User: What is the target?

Reply: It is a response regulatory domain-containing protein from Azorhizobium, possibly just one domain of it.

User: Here are the sequences, with a 66-residue minibinder as the starting design.

Target: MASAAYRPDLSDASPTVLVAEDDAFLRLMIADALRDAGITVIEAATADEAFTALAAGLVVHAVFTDVRMPGSMDGVELRRRLGAHWPDLPVVVTSGDLDPTVAAQLPDFVAKPYDLETVVVLILDRLRG

Starting binder: NRRFERAYRRFEAYFFRKFGELIRRWRRRNPGASDEEYRRYYERVKRFYEQLERRFLRRLLRRARR

What is the site like?

Reply: The target offers a hydrophobic helical patch, including F25, L26, L28, M29 and L116, alongside a loop carrying P113 and Y114. Its acidic residues D23, D32, D36, D97 and D115 lie around them, and the binder meets this surface with two helices. All structures and binding outcomes here rest on scoring predicted complexes, not on measurement.

User: What does L22->M in the binder's first helix do?

Reply: It is predicted to strengthen binding. L22 has no steady target contact, whereas methionine rests against target P113, probably helped by its longer, flexible side chain. Binder R25 stops packing against target D97. This becomes the working design.

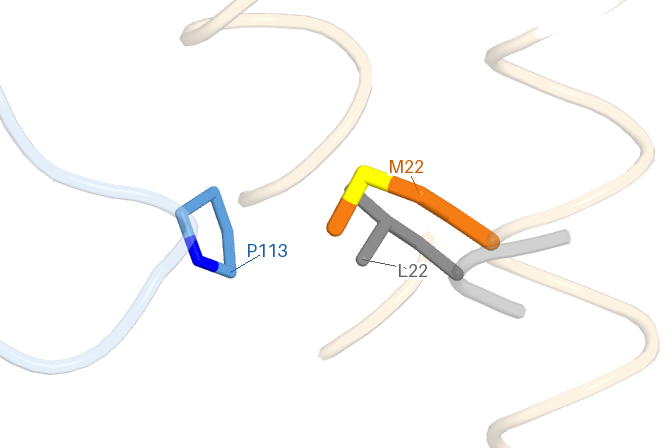
Binder L22->M beside target P113, with the old side chain gray, the new one orange and target residues blue. The close-ups each come from a single predicted structure, whose polar contacts are dashed; the text goes by what most predictions agree on, which may be fewer bonds.

User: What about R44->M, F48->N, Q51->I and L52->I in the second helix?

Reply: That design scores far below the working design and is dropped. No reliable pose emerges, so its contacts are unknown. The original residues cover target F25, L26, M29 and the stretch from P113 to L116, with R44 and Q51 hydrogen bonding to its backbone. Losing an aromatic ring and those polar groups together may be too much.

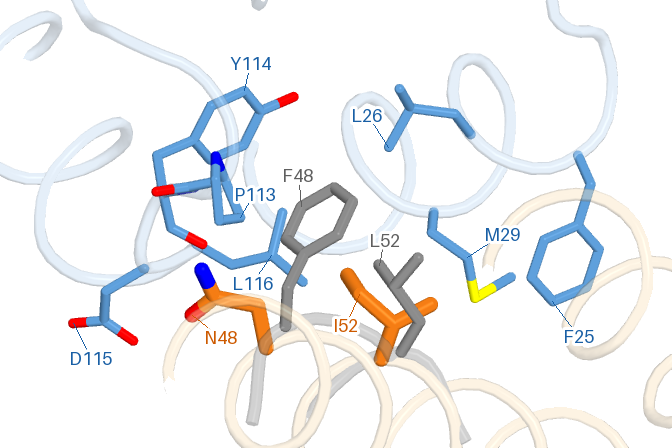
Binder L52->I and F48->N, laid onto the earlier design's pose, with target F25, L26, M29 and P113 to L116.

User: And F11->H, Q51->R, R59->K and R62->K?

Reply: Together they are predicted to weaken binding greatly. H11 only grazes target F25, which phenylalanine packs against. R51 trades backbone hydrogen bonds to target Y114 and L116 for a salt bridge with D115. K59 keeps the bridge to target D32, but K62 loses it. No single mutation can be blamed, and none is kept.

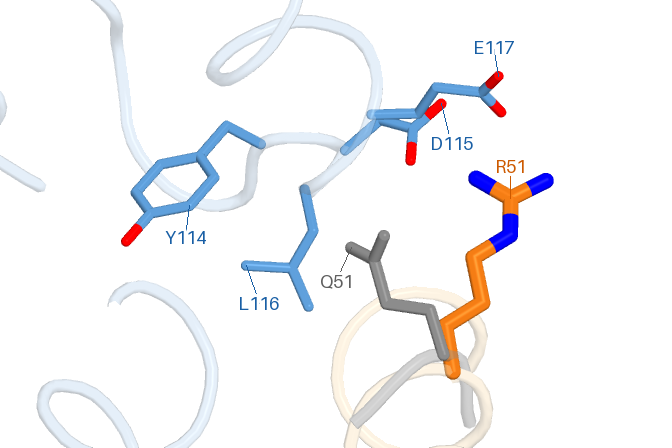
Binder Q51->R with target Y114, D115, L116 and E117.

User: How do Q51->V, R55->Q, F56->L and R62->G fare?

Reply: They underperform badly in silico, leaving the placement uncertain, and are discarded. Valine cannot make Q51's side-chain hydrogen bonds, and leucine lacks the ring F56 lays on target F25 and M29. The salt bridges from R55 to target D32 and D36, and from R62 to D32, also need the charges removed here.

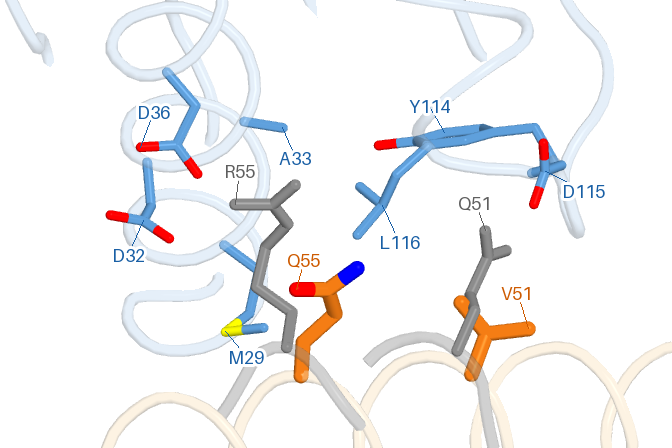
Binder R55->Q and Q51->V with target M29, D32, A33, D36 and Y114 to L116.

User: What happens with R55->K alone?

Reply: It scores far below the working design, so arginine stays. The contacts do not explain this: lysine also lies against target M29, D32 and A33 and bridges to D32 and D36. Arginine's broad guanidinium group may engage the aspartates with better geometry.

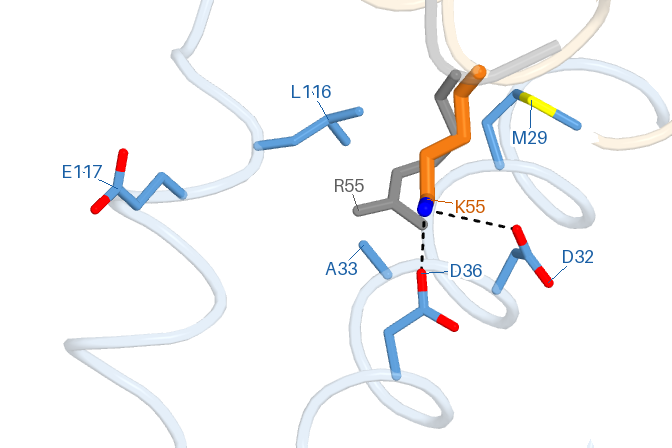
Binder R55->K with target M29, D32, A33, D36, L116 and E117.

User: What of R44->Q, F48->Y, R55->I and F56->M?

Reply: These are predicted to weaken binding and are not kept. Q44 loses the hydrogen bond to target P113, Y48 adds contact with target M29 and K112, and M56 shifts from target M29 to L28. I55 cannot form salt bridges, though binder R58 takes over target D32 and D36, perhaps cushioning the loss. Binder L52 also leaves target L26 and L116.

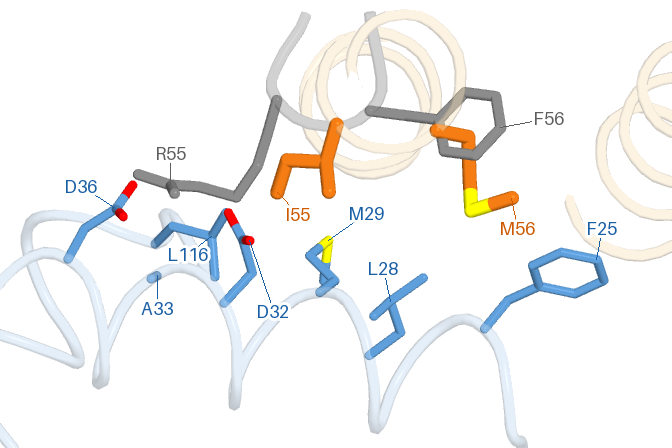
Binder R55->I and F56->M with target F25, L28, M29, D32, A33, D36 and L116.

User: How about Y14->H with R66->Q?

Reply: The pair outperforms the working design in silico and replaces it. Like tyrosine, H14 hydrogen bonds to target D23 and touches F25, while position 66, at the binder's tip, has no steady contact either way. Binder F11 gains target M29 and binder F15 gains F25 and L26, though Q51 loses its bond to target Y114. The smaller ring may let the first helix settle closer, but neither mutation is tested alone.

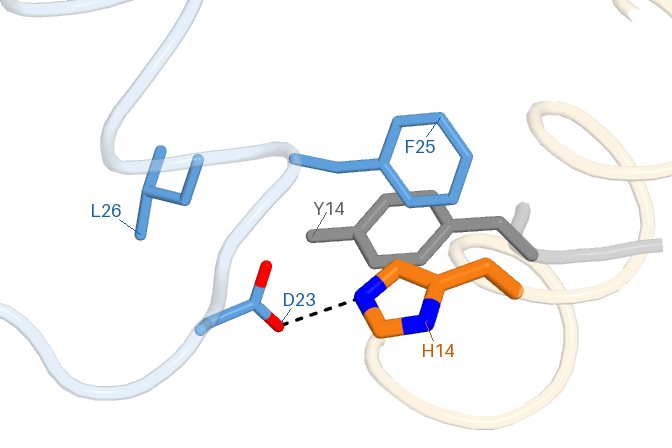
Binder Y14->H with target D23, F25 and L26.

User: What does F56->M do by itself?

Reply: It scores about level with the working design, which stays as it is. Methionine keeps the contact with target M29 and gives up F25, and binder K18 loses its salt bridge to target D23. An aromatic ring seems dispensable at 56.

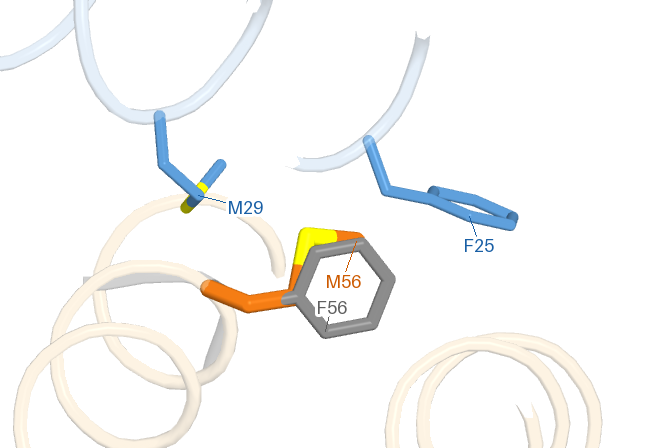
Binder F56->M with target F25 and M29.

User: And H14->I, K18->R, M22->V and R55->L?

Reply: Binding is predicted to weaken sharply, with no dependable pose, so these are set aside. Isoleucine cannot copy H14's hydrogen bond to target D23, where K18 also pairs. Valine has less reach than M22 toward target P113, and leucine cannot supply R55's salt bridges. Their separate effects are unknown.

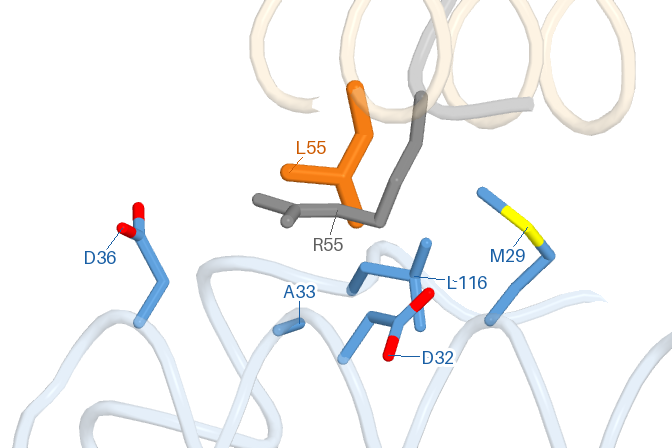
Binder R55->L with target M29, D32, A33, D36 and L116.

User: What about just R55->T?

Reply: Threonine underperforms arginine by a wide margin in silico and is not adopted. It still touches target M29 and D32, but loses A33 and the bridges to D32 and D36. Taken with the lysine result, this suggests the position needs arginine's shape as well as its charge.

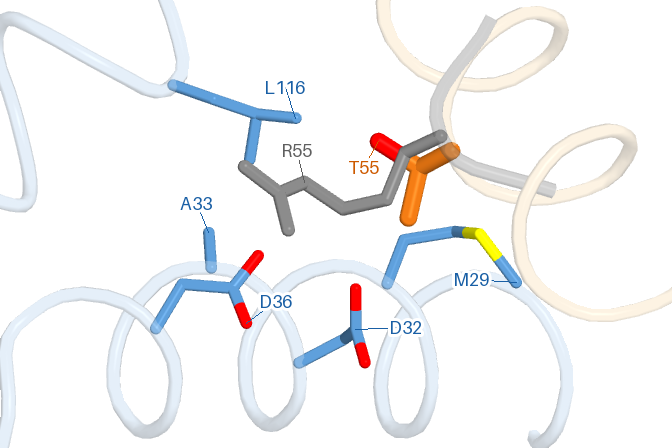
Binder R55->T with target M29, D32, A33, D36 and L116.

User: How do F11->Y, R55->V and R58->E compare?

Reply: They score far below the working design and are dropped. Y11 keeps target F25 but loses M29. V55 forfeits the salt bridges to target D32 and D36, and E58 gives up R58's bridge to D36. Glutamate near these acids probably cannot compensate as R58 may have done earlier.

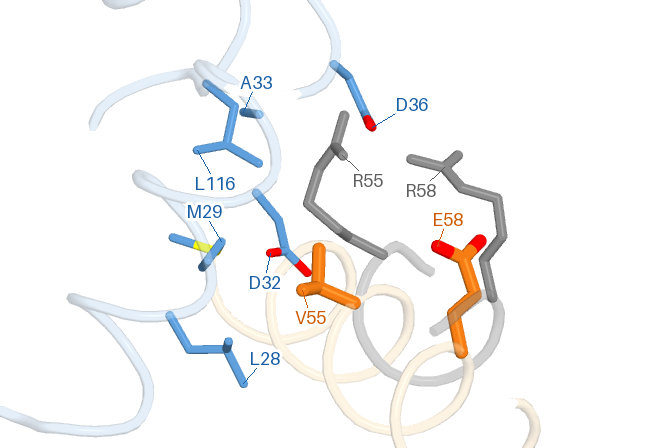
Binder R55->V and R58->E with target L28, M29, D32, A33, D36 and L116.

User: What does R59->M do?

Reply: Predicted binding is essentially unchanged, and the working design keeps R59. Methionine loses the salt bridge to target D32 but lies against L28, M29 and D32. Hydrophobic contact seems able to stand in for charge here.

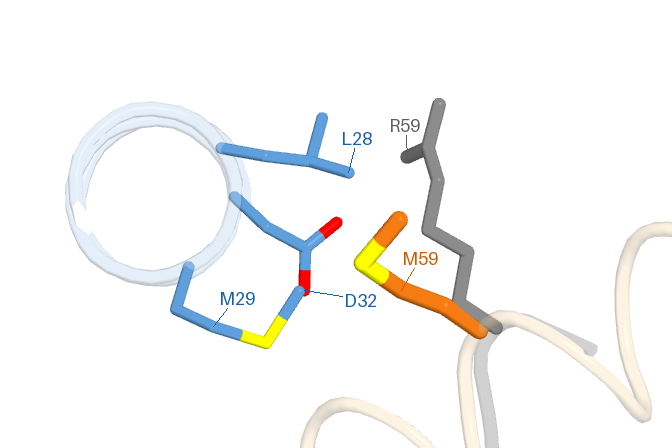
Binder R59->M with target L28, M29 and D32.

User: And R29->E, R44->Q and Q51->E?

Reply: This design underperforms heavily in silico and is discarded. E29 and Q44 all but leave target D97 and P113, respectively. E51 still touches target L116 but loses Q51's hydrogen bonds to D115 and the L116 backbone. Both glutamates sit where the target presents aspartates, so repulsion is plausible.

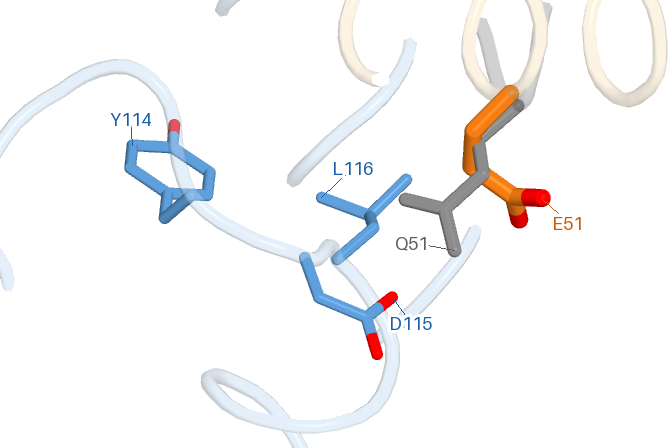
Binder Q51->E with target Y114, D115 and L116.

User: What about F15->M, R44->A and V45->A?

Reply: They are predicted to strengthen binding and join the working design. M15 only brushes target F25, where F15 packs on F25 and L26, and both alanines largely release target P113. Binder Q51 regains its bond to the target Y114 backbone while losing one to D115. Contacts mostly shrink, so they do not explain the gain, though alanine may favor the helix.

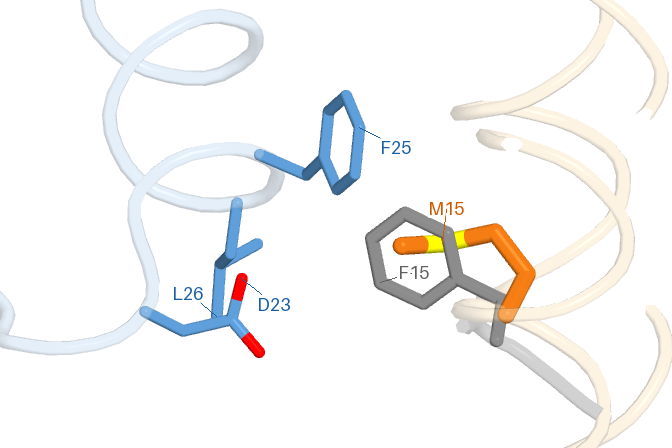
Binder F15->M with target D23, F25 and L26.

User: How do R10->A, F48->W and F56->W turn out?

Reply: The design scores far below the working design and is not kept. Position 10 hardly meets the target either way. W48 adds target L26, K112 and a hydrogen bond to the Y114 backbone, and W56 adds target F25 and L28. However, binder F11 loses target M29 and binder Q51 loses its bond to Y114, so the bulky rings may disturb their neighbors.

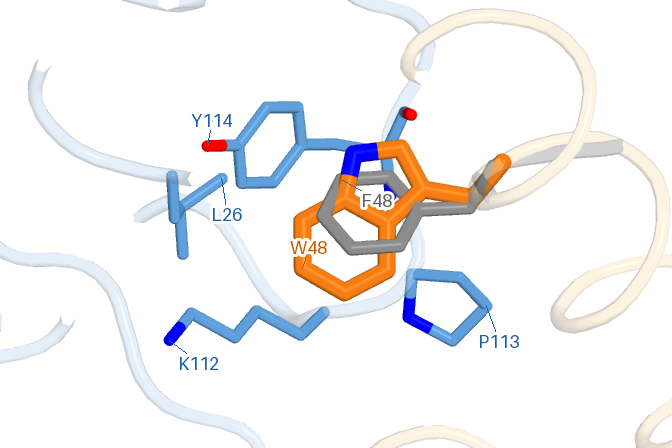
Binder F48->W with target L26, K112, P113 and Y114.

User: And M15->R with K18->T?

Reply: A large weakening of binding is predicted, so neither is retained. R15 loses M15's light touch on target F25, and T18 cannot make K18's salt bridge to target D23. Binder H14 also stops packing against D23. The lost bridge may contribute, but it also vanishes with F56->M at no evident cost, so a charge near the hydrophobic patch is suspect too.

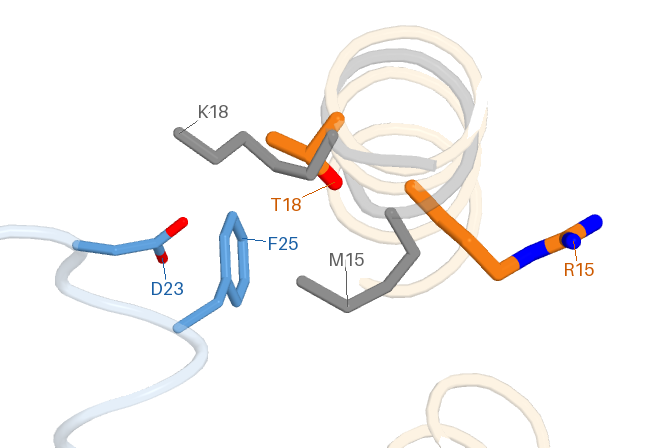
Binder K18->T and M15->R with target D23 and F25.

User: What about F16->G, R25->S, R59->Y and R63->L?

Reply: These outperform the working design in silico and are carried forward. Y59 exchanges the salt bridge to target D32 for packing across L28 and M29. S25 gives up the bridge to target D97, while binder R29 gains a hydrogen bond to the target G96 backbone. Positions 16 and 63 have no steady contact before or after. Tyrosine plausibly suits the hydrophobic patch, but its effect is not isolated.

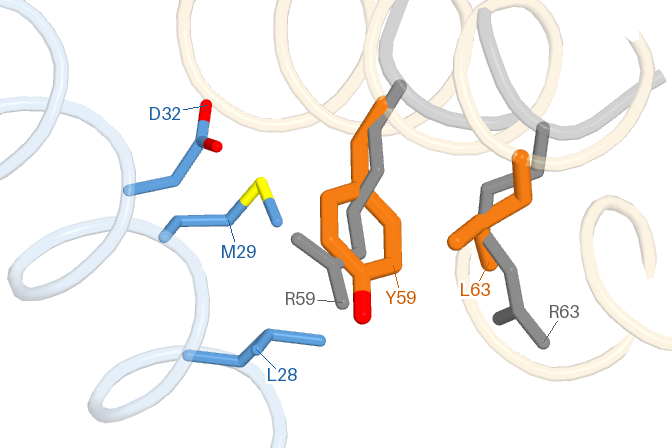
Binder R59->Y and R63->L with target L28, M29 and D32.

User: And L52->V with F56->L?

Reply: The pair scores below the working design and is dropped. V52 keeps target M29 and gains F25 but loses L26 and L116, while L56 moves from target M29 to F25. The shorter valine may fill the space between target L26 and L116 less well, though either mutation could be responsible.

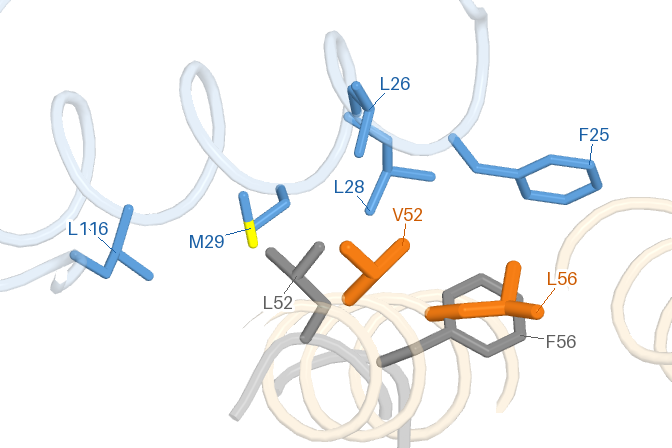
Binder L52->V and F56->L with target F25, L26, L28, M29 and L116.

User: Which design is best overall?

Reply: It is the one combining L22->M, Y14->H, R66->Q, F15->M, R44->A, V45->A, F16->G, R25->S, R59->Y and R63->L. It scores far above the start, with a confidently predicted interface.

Its sequence is: NRRFERAYRRFEAHMGRKFGEMIRSWRRRNPGASDEEYRRYYEAAKRFYEQLERRFLRYLLRLARQ

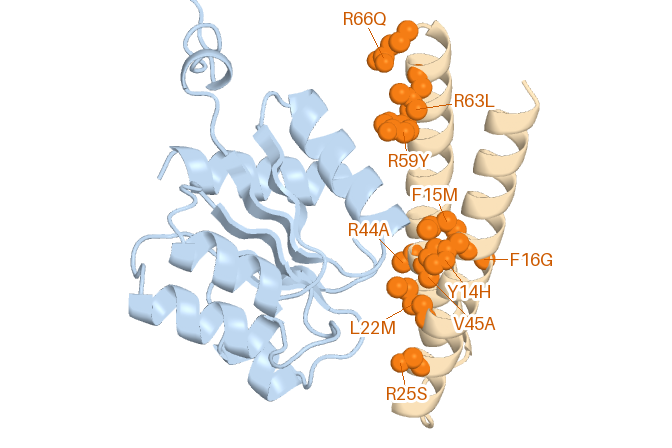
The whole final complex, with the target pale blue, the binder pale orange and side chains that differ from the start as orange spheres.

User: What does this target want from a binder?

Reply: Most clearly, the predictions favor arginine at binder position 55, lying across target M29 and pairing with D32 and D36, with binder R62 also meeting D32. They favor hydrophobic binder residues F11, L52, F56 and Y59 over the target's F25, L26, L28, M29 and L116, with methionine tolerated at 56 and 59. Binder M22, Y41 and F48 cover target P113.

Around that core, the favored design uses binder Q51 to hydrogen bond with the target's Y114 and L116 backbone, binder H14 and K18 to meet target D23, and binder R29 to reach target G96 and D97. Positions 44 and 45 can be small.

The predictions disfavor replacing R55, even with lysine. From combined mutations, and so less firmly, they also disfavor glutamates facing the target's aspartates, paired tryptophans at 48 and 56, and smaller side chains at 52 and 56 together.